The target is the rhodanese domain-containing protein from Saccharomycetaceae.

Target sequence: MAGQSGFWKSVSDAWNGVPVAGGDDGSRSGDDGGSGAPLPEVDFDAVCQSVRDGSAVIVDVREPAEYSVVSIPGSLNVPYTSHPDAMALQPHEFEQILGVTKPPTEGRRLVFMCASGMRANRAARVAKSAGYSDVAVYKGSMNDWVSRGGNKMKL

Starting binder, a nanobody numbered straight along its chain: QVQLVESGGGSAQPGGSLRLSCAVSGSPFFILGMGWFRQAPGKQRELVARIMSISGITNYADSVKGRFTISRDNGWNTVYLQSNSLKPEDSAVYYCNVLKGSIIRESFSNYWGQGTQVTVSS

Here is the predicted structure of the unmutated complex.
């Protein structure tokens, strides 16, 4: 019997107007990552090193239209504005929605970035609450990357 | 809130083609996917095609597979339906649709355009 996975069935049901469990009183929210101590920050040189040696996963939370114009080599696009709770998704949900494999929760630091750093900080806090203990933010983000010539480097 | 405006409807001969467009404005917040539905007189509204906003995974009604193609731009500003090999039974009002929602929050909302008429005649 051909059918969609459980994930795809839930989305399909909502599209067709089928009531979904927990609609009005869905209480699970993305964690409020705006409260707490400042997250670790990395600079341009640290990001360049991470690109060279693969020591961190660079997570670009800009929307796809921004990402497609310019991006840090090897970075993963996890759009925050359209999908603010993406880092809290189960791995198979993440892959179905975003089209890429969710990073493992352990092994490498996740370095979050956006255009200027604000969305990145919010996304990093969601990831921290979802079990990623080693997260950092690239302050200045794509603005800093381009201004320092990162987009012209062969990495 | 999103706002949806369809265009590109009109008349076609059997075997002809039309390209429907939907201008999407407003916040991209939680946009999961976009789609096209249609309603013929005396019939219930039915799915034609849908596409996931980021991954681009598509799904089509059996009646249009191989003839219709859904697509969208990277900025989420426009959703297209390329409708080839048109048949008289494709005649309907076509509605653009956006699904917003979150699996984690278990909350979903559909948004609809005002519709555009497609008429296929000999």
């Amino acid at each position: 019997m051909a059918g969609q996975s459980g994930f795809w069935k839930s989305v399909s049901d909502a599209w067709n107007g089928v009531p979904v469990a927990g609609g009005d009183d869905g209480s699970r929210s993305g964690d409020d990552g705006g409260s707490g101590a400042p997250l670790p920050e990395v600079d341009f040189d640290a990001v360049c090193q991470s690109v060279r040696d693969g020591s961190a996963v660079i997570v670009d939370v800009r929307e796809p239209a921004e990402y497609s114009v310019v991006s840090i080599p090897g970075s993963l696009n996890v759009p925050y504005t359209s999908h603010p709770d993406a880092m809290a998704l189960q791995p198979h949900e993440f892959e179905q929605i975003l089209g890429v494999t969710k990073p493992p929760t352990e092994g490498r630091r996740l370095v979050f970035m956006c255009a200027s750093g604000m969305r990145a900080n919010r996304a990093a806090r969601v990831a921290k609450s979802a079990g990623y203990s080693d997260v950092a933010v690239y302050k200045g983000s794509m603005n800093d990357w381009v201004s320092r010539g990162g987009n012209k480097m062969k990495l | 809130q999103v706002q949806l405006v369809e265009s590109g409807g009109g008349s076609a001969q059997p075997g002809g083609s039309l390209r429907l467009s939907c201008a999407v404005s407003g916040s991209p917040f939680f946009i999961l996917g976009m789609g096209w539905f249609r309603q013929a007189p005396g019939k219930q509204r039915e799915l034609v095609a849908r596409i996931m906003s980021i991954s681009g995974i598509t799904n089509y009604a059996d009646s249009v597979k191989g003839r219709f193609t859904i697509s969208r731009d990277n900025g989420w500003n426009t959703v297209y339906l390329q409708s080839n090999s048109l048949k008289p039974e494709d005649s309907a009002v076509y509605y653009c649709n956006v699904l917003k929602g979150s699996i984690i929050r278990e909350s979903f909302s559909n948004y609809w355009g005002q519709g555009t008429q497609v008429t296929v005649s000999s």

Every structure and every effect described here is computed, a prediction about the binding interface rather than a laboratory measurement.

Does a mutant with histidine in place of Leu32, histidine in place of Arg50 and tyrosine in place of Ile103 bind the target better than the starting binder? Leu32, in the first binding loop (CDR1), lightly touches the target's His83 and Ile97. Arg50, in CDR2, hydrogen-bonds to the target's Ser12 and lies against its Trp15. Ile103, in CDR3, sits against the target's Phe7 and Val11.

Prediction: No, it binds far worse. The model finds no placement it trusts, so there are no new contacts to read. Swapping greasy Leu32 and Ile103 for more polar side chains may suit this oily surface poorly, but the three mutations can't be separated. The starting binder remains the running best.

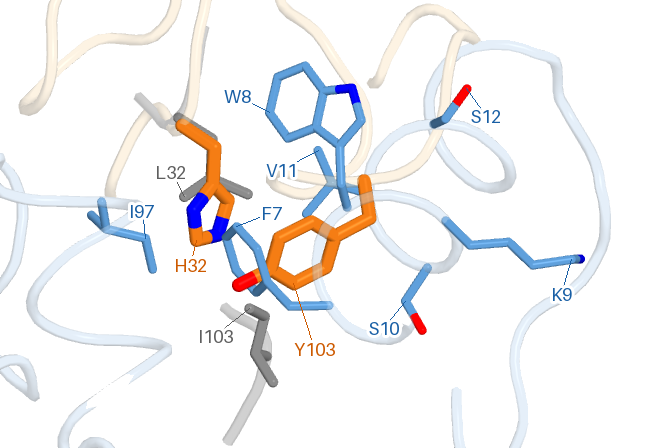
Tyrosine in place of Ile103 and histidine in place of Leu32, laid onto the earlier pose near the target's Phe7, Val11 and Ile97, with old side chains gray, new ones orange and the target's residues blue. Dashes in these pictures mark polar contacts in a single prediction; the text goes by what most predictions agree on, which may be fewer bonds.

Weaker or stronger: the binder with glycine in place of Ser55, isoleucine in place of Leu99 and valine in place of Lys100? Ser55, in CDR2, uses its side chain to hydrogen-bond to the backbone of the target's Gln96, and its own backbone pairs with that of Ile97. Leu99, in CDR3, rests on the target's Ala14 and Trp15. Its neighbor Lys100 has no steady contact.

Prediction: Weaker, by a wide margin, with the binder's position left uncertain. Glycine has no side chain to make the Gln96 hydrogen bond, which is a plausible part of the loss, though the other two mutations may share in it. The running best is unchanged.

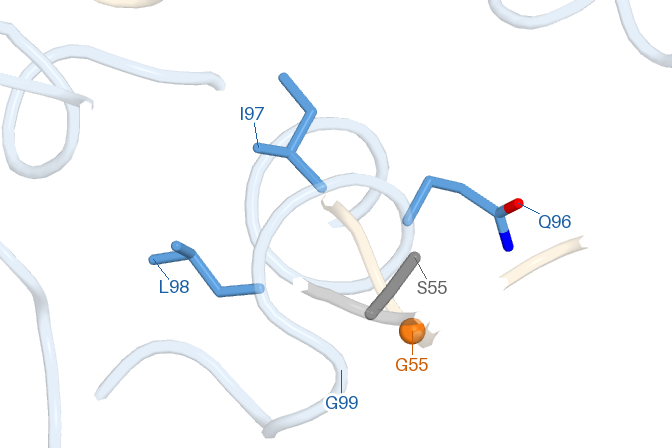
Glycine in place of Ser55, laid onto the earlier pose beside the target's Gln96, Ile97 and Leu98.

Relative to the running best, is a mutant with isoleucine in place of Leu99, glycine in place of Glu106 and proline in place of Phe108 a tighter or a looser binder? All three sites are in CDR3. Leu99 covers the target's Ala14 and Trp15, Glu106 just brushes Ala21, and Phe108 nestles against Ala14 and Val20.

Prediction: Looser, and by a lot; the modelled complex loses its definition. Proline lacks the broad aromatic ring that Phe108 lays on the target, which may matter here, but nothing isolates it from its two companions. The starting binder carries on.

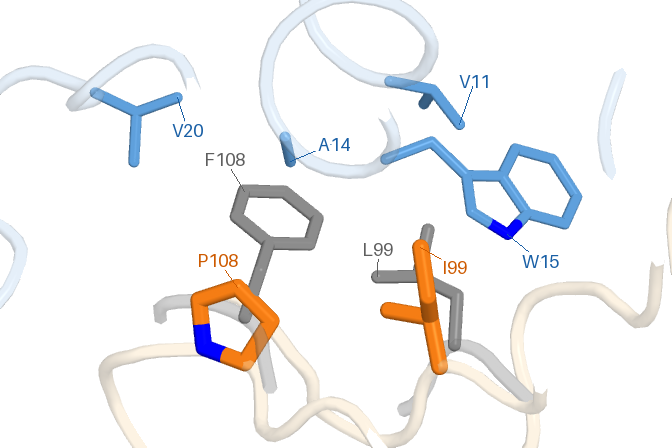
Proline in place of Phe108 and isoleucine in place of Leu99, laid onto the earlier pose near the target's Ala14, Trp15 and Val20.

Would threonine in place of Glu106 likely compromise the hold of the binder on the target? Here the CDR3 mutation stands alone, and the glutamate has only its light touch on the target's Ala21.

Prediction: Unlikely; the hold probably stays about the same. Threonine grazes the target's Val20, Ala21 and Gly23, still only lightly. Exchanging one glancing contact for another probably explains the small effect. The mutation is not carried forward.

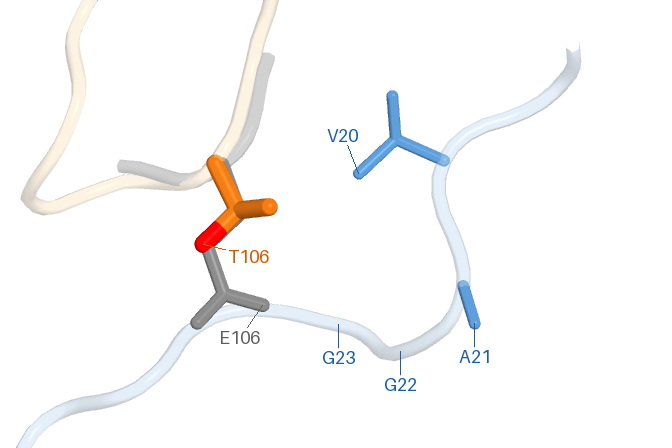
Threonine in place of Glu106, facing the target's Val20, Ala21 and Gly23.

Quick question: does alanine in place of Leu32 make the binder bind better? This CDR1 leucine makes only slight contact with the target's His83 and Ile97.

Prediction: No, it binds far worse, and the model can't place the binder with confidence. With a single mutation, the effect belongs to this position. Alanine is much smaller, so it probably leaves greasy surface uncovered, though such light contacts don't fully account for so large a drop. Leu32 stays.

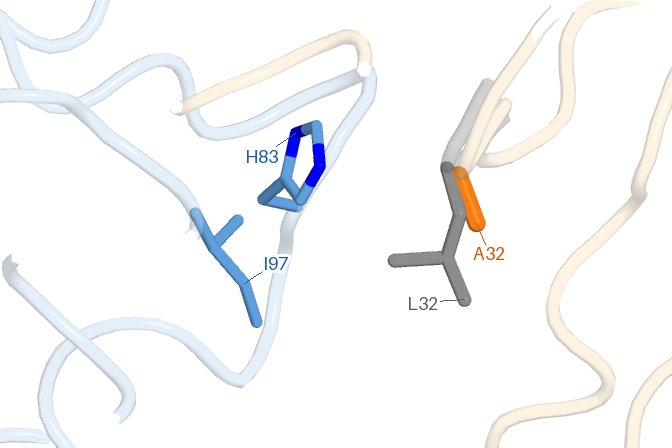
Alanine in place of Leu32, laid onto the earlier pose beside the target's His83 and Ile97.

Weaker or stronger: the binder with glutamate in place of Phe29, valine in place of Ile54 and proline in place of Ile104? Phe29, in CDR1, leans on the target's Pro84. Ile54, in CDR2, meets Pro64, His83 and Leu98. Ile104, in CDR3, fits against Asp85, Ala88 and Leu89.

Prediction: Much weaker, with no dependable arrangement of the two proteins. Two of the mutations trim greasy bulk and the third adds a negative charge not far from the target's Asp85. Any of these could hurt, and the trial doesn't say which does. The starting binder is still the running best.

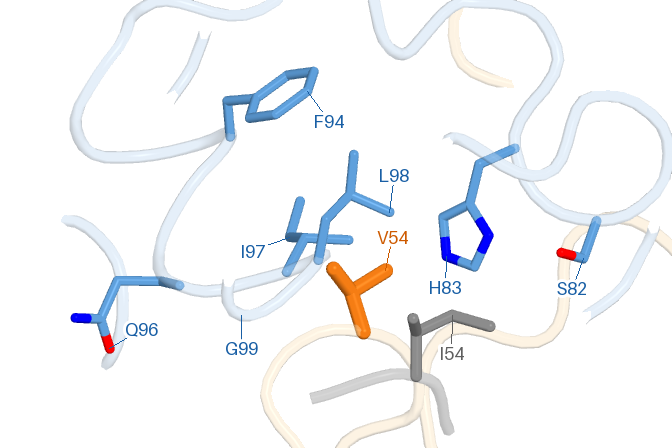
Valine in place of Ile54, laid onto the earlier pose near the target's His83, Ile97 and Leu98.

Relative to the running best, is a mutant with phenylalanine in place of both Ile54 and Ile57 a tighter or a looser binder? Both sites are in CDR2: Ile54 touches the target's Pro64, His83 and Leu98, while Ile57 covers Gln96.

Prediction: Looser, by a large step, and the interface can't be modelled reliably. Phenylalanine is greasy too, so size is the likelier problem: two larger rings may not fit where isoleucines did. Which ring matters more is unknown. Neither is kept.

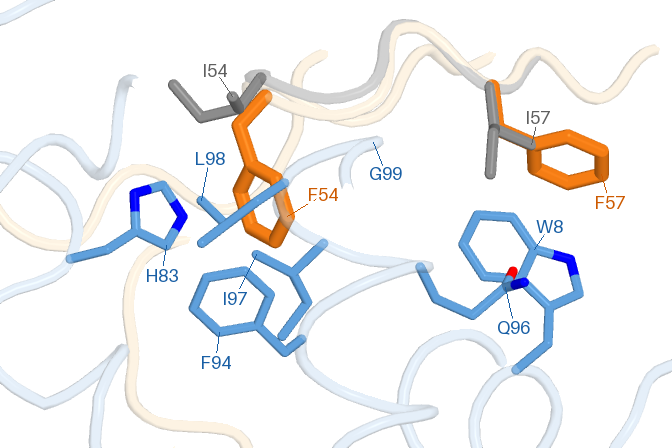
Phenylalanine in place of Ile54 and Ile57, laid onto the earlier pose near the target's Trp8, Gln96 and Leu98.

Would arginine in place of Phe29, tyrosine in place of Phe30 and isoleucine in place of Glu106 likely compromise the hold? In CDR1, Phe29 and Phe30 both press on the target's Pro84, and the backbone of Phe30 hydrogen-bonds to that of Ser82. In CDR3, Glu106 scarcely reaches Ala21.

Prediction: Unlikely; the hold would probably tighten. Arg29 still covers Pro84. Tyr30 keeps the earlier contacts and adds a hydrogen bond to the target's Asp85, while Ile106 lightly touches residues from Val20 to Asp25. The new polar contact at Asp85 is a reasonable source of some of the gain, but the credit is shared for now. This mutant becomes the running best.

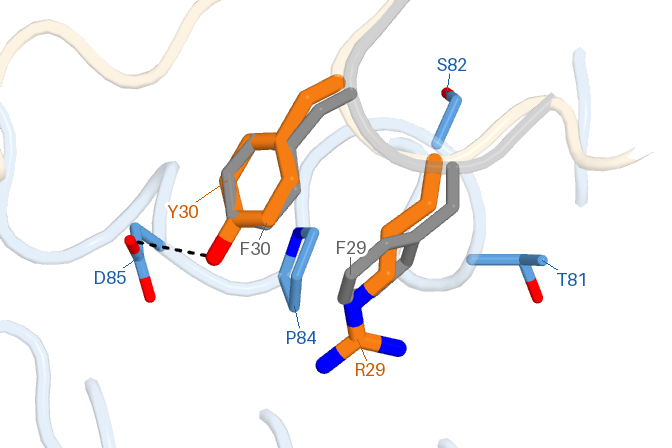
Tyrosine in place of Phe30 and arginine in place of Phe29, near the target's Ser82, Pro84 and Asp85.

Does leucine in place of Tyr30 make the binder bind better? Tyr30 has its backbone pairing with Ser82, its contact with Pro84 and its hydrogen bond to Asp85, all on the target.

Prediction: No, it binds worse. Leu30 keeps the Ser82 and Pro84 contacts but loses Asp85. Leucine can't offer a side-chain hydrogen bond, which probably explains the drop. Because this mutation is alone, it supports tyrosine over leucine here, and Tyr30 stays.

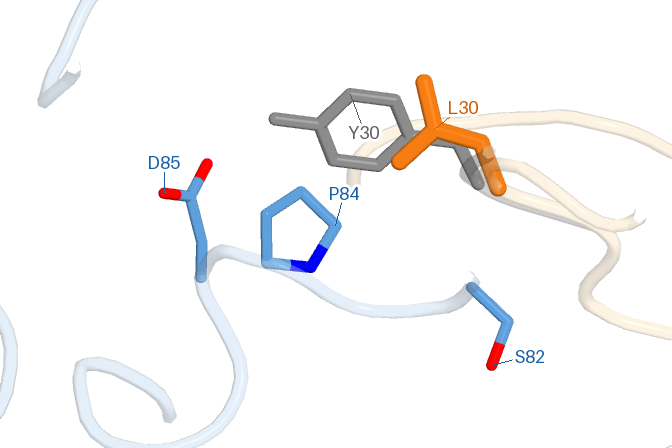
Leucine in place of Tyr30, near the target's Ser82, Pro84 and Asp85.

Weaker or stronger: the binder with leucine in place of Ile54? The CDR2 isoleucine touches the target's Pro64, His83 and Leu98.

Prediction: Stronger. Leu54 keeps His83 and Leu98 and trades Pro64 for Pro79. Nearby, the binder's Asn74 picks up Pro64 and Ala65, while Ser55 gives up its contact with Leu98. Leucine is the same size and just as greasy but branches differently, so a better fit is the likely reason. Leu54 joins the running best.

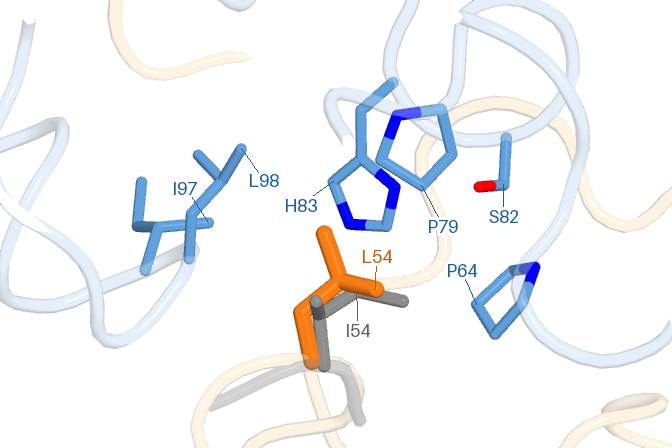
Leucine in place of Ile54, near the target's Pro79, His83 and Leu98.

Relative to the running best, is a mutant with phenylalanine in place of Arg29 and valine in place of Ile31 a tighter or a looser binder? Both are in CDR1. Arg29 lies on the target's Pro84, and the backbone of Ile31 hydrogen-bonds to His83.

Prediction: Looser, by a large margin. Oddly, both sites keep their listed contacts. The losses are elsewhere: the binder's Asn74 and Trp76 come away from Pro64, Asn74 also leaves Ala65, and the binder's Arg105 moves near the target's Arg28, where like charges may repel. The contacts don't show which mutation is responsible. Arg29 and Ile31 remain.

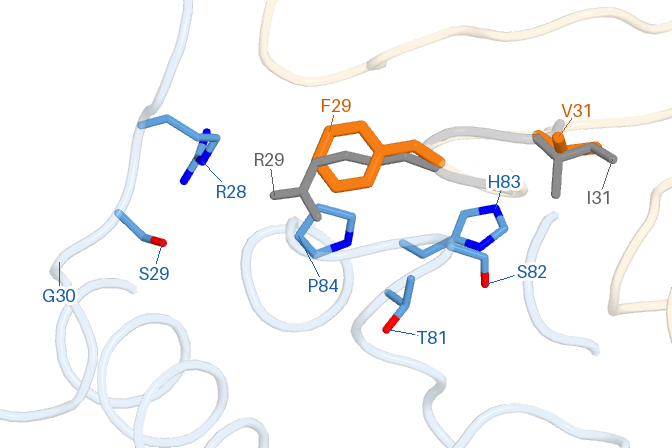
Phenylalanine in place of Arg29 and valine in place of Ile31, near the target's His83 and Pro84.

Would valine in place of both Leu32 and Met52 likely compromise the hold? Leu32, in CDR1, now lies against the target's Val11 and Ile97. Met52, in CDR2, covers Trp8 and Ile97.

Prediction: Unlikely; the hold probably stays about the same. Val32 touches the same residues more lightly, and Val52 keeps both of its contacts. Ser102 loses its hydrogen bond to the target's Asp85, while Phe108 swaps Val20 for Val11. Valine is smaller but still greasy, which may be why the pair is tolerated. The running best keeps Leu32 and Met52.

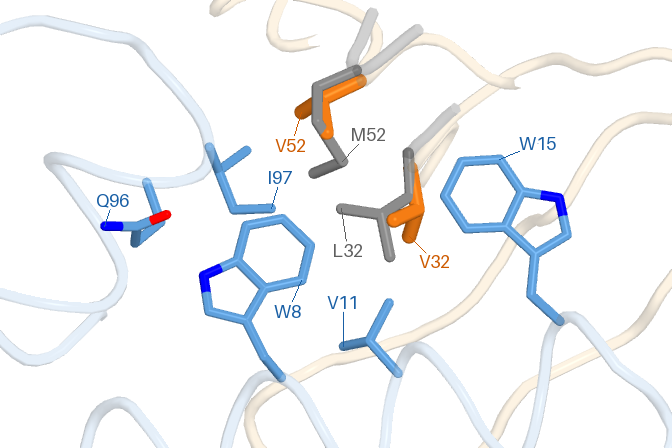
Valine in place of Met52 and Leu32, near the target's Trp8, Val11 and Ile97.

Does a mutant with phenylalanine in place of Leu54 and leucine in place of Tyr111 bind better? Leu54 rests on the target's Pro79, His83 and Leu98. Tyr111, late in CDR3, has no steady contact.

Prediction: No, it binds far worse, and no trustworthy complex emerges. The larger ring at position 54 may again be a poor fit, but the change at Tyr111 could also contribute. Both original residues stay.

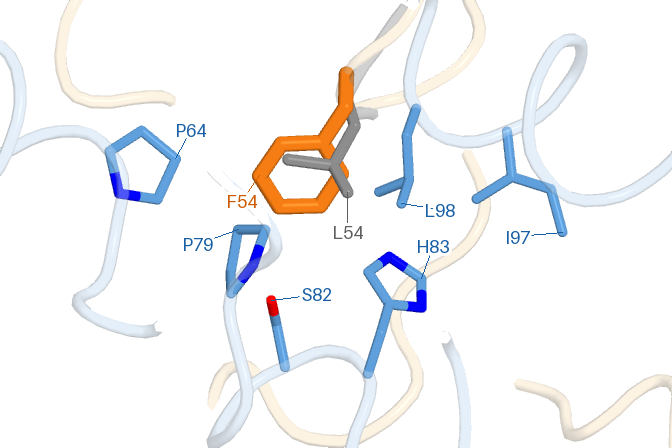
Phenylalanine in place of Leu54, near the target's Pro79, His83 and Leu98.

Weaker or stronger: the binder with isoleucine in place of Tyr30 and glutamate in place of Ile106? In the current model Tyr30 holds the target's Ser82 through its backbone and lies on Pro84. Ile106 skims Ala21, Gly22 and Gly23.

Prediction: Far weaker, with the binder's placement unresolved. Isoleucine removes tyrosine's polar group, and glutamate brings a negative charge toward a stretch containing Asp24 and Asp25. Both are plausible faults, but their shares are unknown. The running best doesn't move.

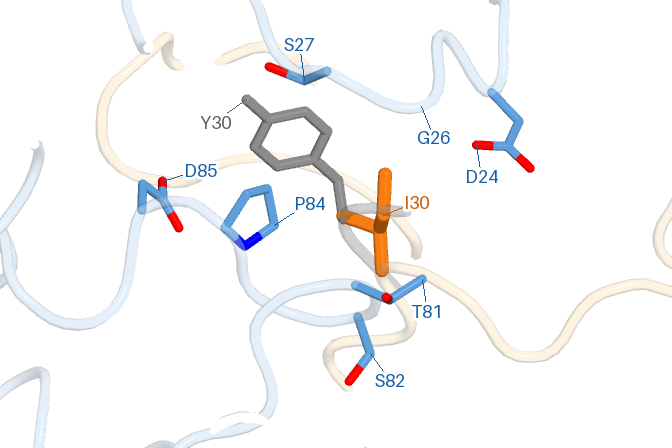
Isoleucine in place of Tyr30, near the target's Ser82, Pro84 and Asp85.

Relative to the running best, is a mutant with valine in place of Ile57 and threonine in place of Ser107 a tighter or a looser binder? Ile57, in CDR2, only skims the target's Gln96, and Ser107, in CDR3, has no steady contact.

Prediction: Neither; affinity roughly matches the reference. Neither new residue holds the target steadily. Elsewhere, Met52 gains Trp15 and Phe108 gains Val11, while Leu32 loses Ile97 and Ser55 loses its hydrogen bond to Gln96. Small changes at two lightly used sites probably explain the flat result. Neither is adopted.

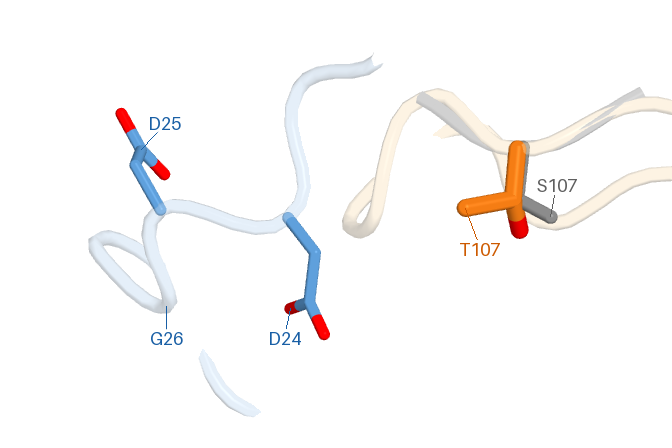
Threonine in place of Ser107, near the target's Asp24, Asp25 and Gly26.

Would asparagine in place of Leu32, arginine in place of Gly33 and lysine in place of Ser53 likely compromise the hold? Leu32 covers the target's Val11 and Ile97. Gly33, also in CDR1, grazes Trp15, and Ser53, in CDR2, grazes His83.

Prediction: Yes, likely compromising it badly; the modelled binding position is lost. Polar asparagine is a doubtful match for Val11 and Ile97, and arginine is far bulkier than glycine. The trial can't divide the blame, so it doesn't condemn lysine at 53. All three mutations are dropped.

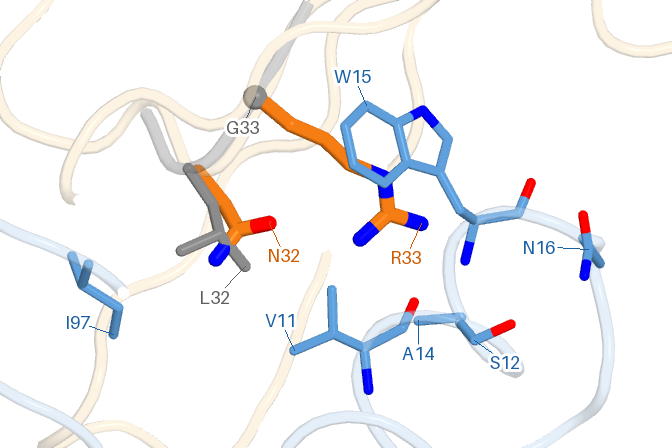
Asparagine in place of Leu32 and arginine in place of Gly33, laid onto the earlier pose near the target's Val11, Trp15 and Ile97.

Does a mutant with arginine in place of Ser53 and lysine in place of Ile106 bind better? Ser53 has only its faint contact with the target's His83, and Ile106 its light touch on Ala21, Gly22 and Gly23.

Prediction: Yes, binding goes up. Arg53 hydrogen-bonds to the target's Ser82, and Lys106 lies against Val20. Tyr30 regains Asp85 and Met52 reaches Trp15, although Leu54 loses His83 and Asn74 loses Pro64 and Ala65. Longer, polar side chains probably reach more of the target here, but the two share the credit. This mutant becomes the running best.

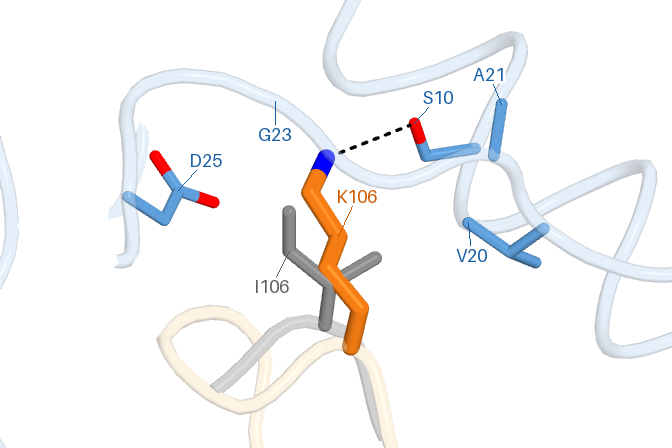
Lysine in place of Ile106, near the target's Val20, Ala21 and Asp25.

That last mutant is the best overall, predicted to bind far better than the starting binder. It carries Arg29, Tyr30, Arg53, Leu54 and Lys106.

Final binder: QVQLVESGGGSAQPGGSLRLSCAVSGSPRYILGMGWFRQAPGKQRELVARIMRLSGITNYADSVKGRFTISRDNGWNTVYLQSNSLKPEDSAVYYCNVLKGSIIRKSFSNYWGQGTQVTVSS

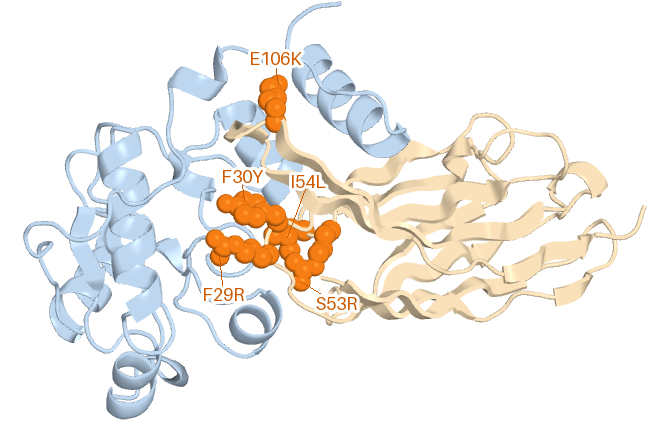
The whole final complex, with the target pale blue, the binder pale orange and the side chains that differ from the start shown as orange spheres.

What does this target want from a binder? The predictions favor a greasy center with polar contacts around it. At position 32, leucine suits the surface near Ile97; alanine alone is strongly disfavored, while valine is tolerated alongside valine at 52. Position 54 favors leucine over isoleucine, and both mutants with phenylalanine there fare badly, though never with that mutation alone. Leu99, Ile103, Ile104 and Phe108 supply much of the greasy CDR3 contact, so keeping them is sensible, even though their replacements were tested only in groups.

Around that center, Tyr30 is favored over leucine beside Pro84 and Asp85. Ser55 deserves keeping for its hydrogen bonds to Gln96 and Ile97, with the caution that glycine there was never tested alone. Arg29, Arg53 and Lys106 belong to successful combinations, but their separate contributions are unproven. Position 106 is forgiving between glutamate and threonine. The predictions advise against shrinking Leu32 to alanine or giving up Tyr30's polar group, and they urge caution about large rings at position 54 and about changing several contact residues at once.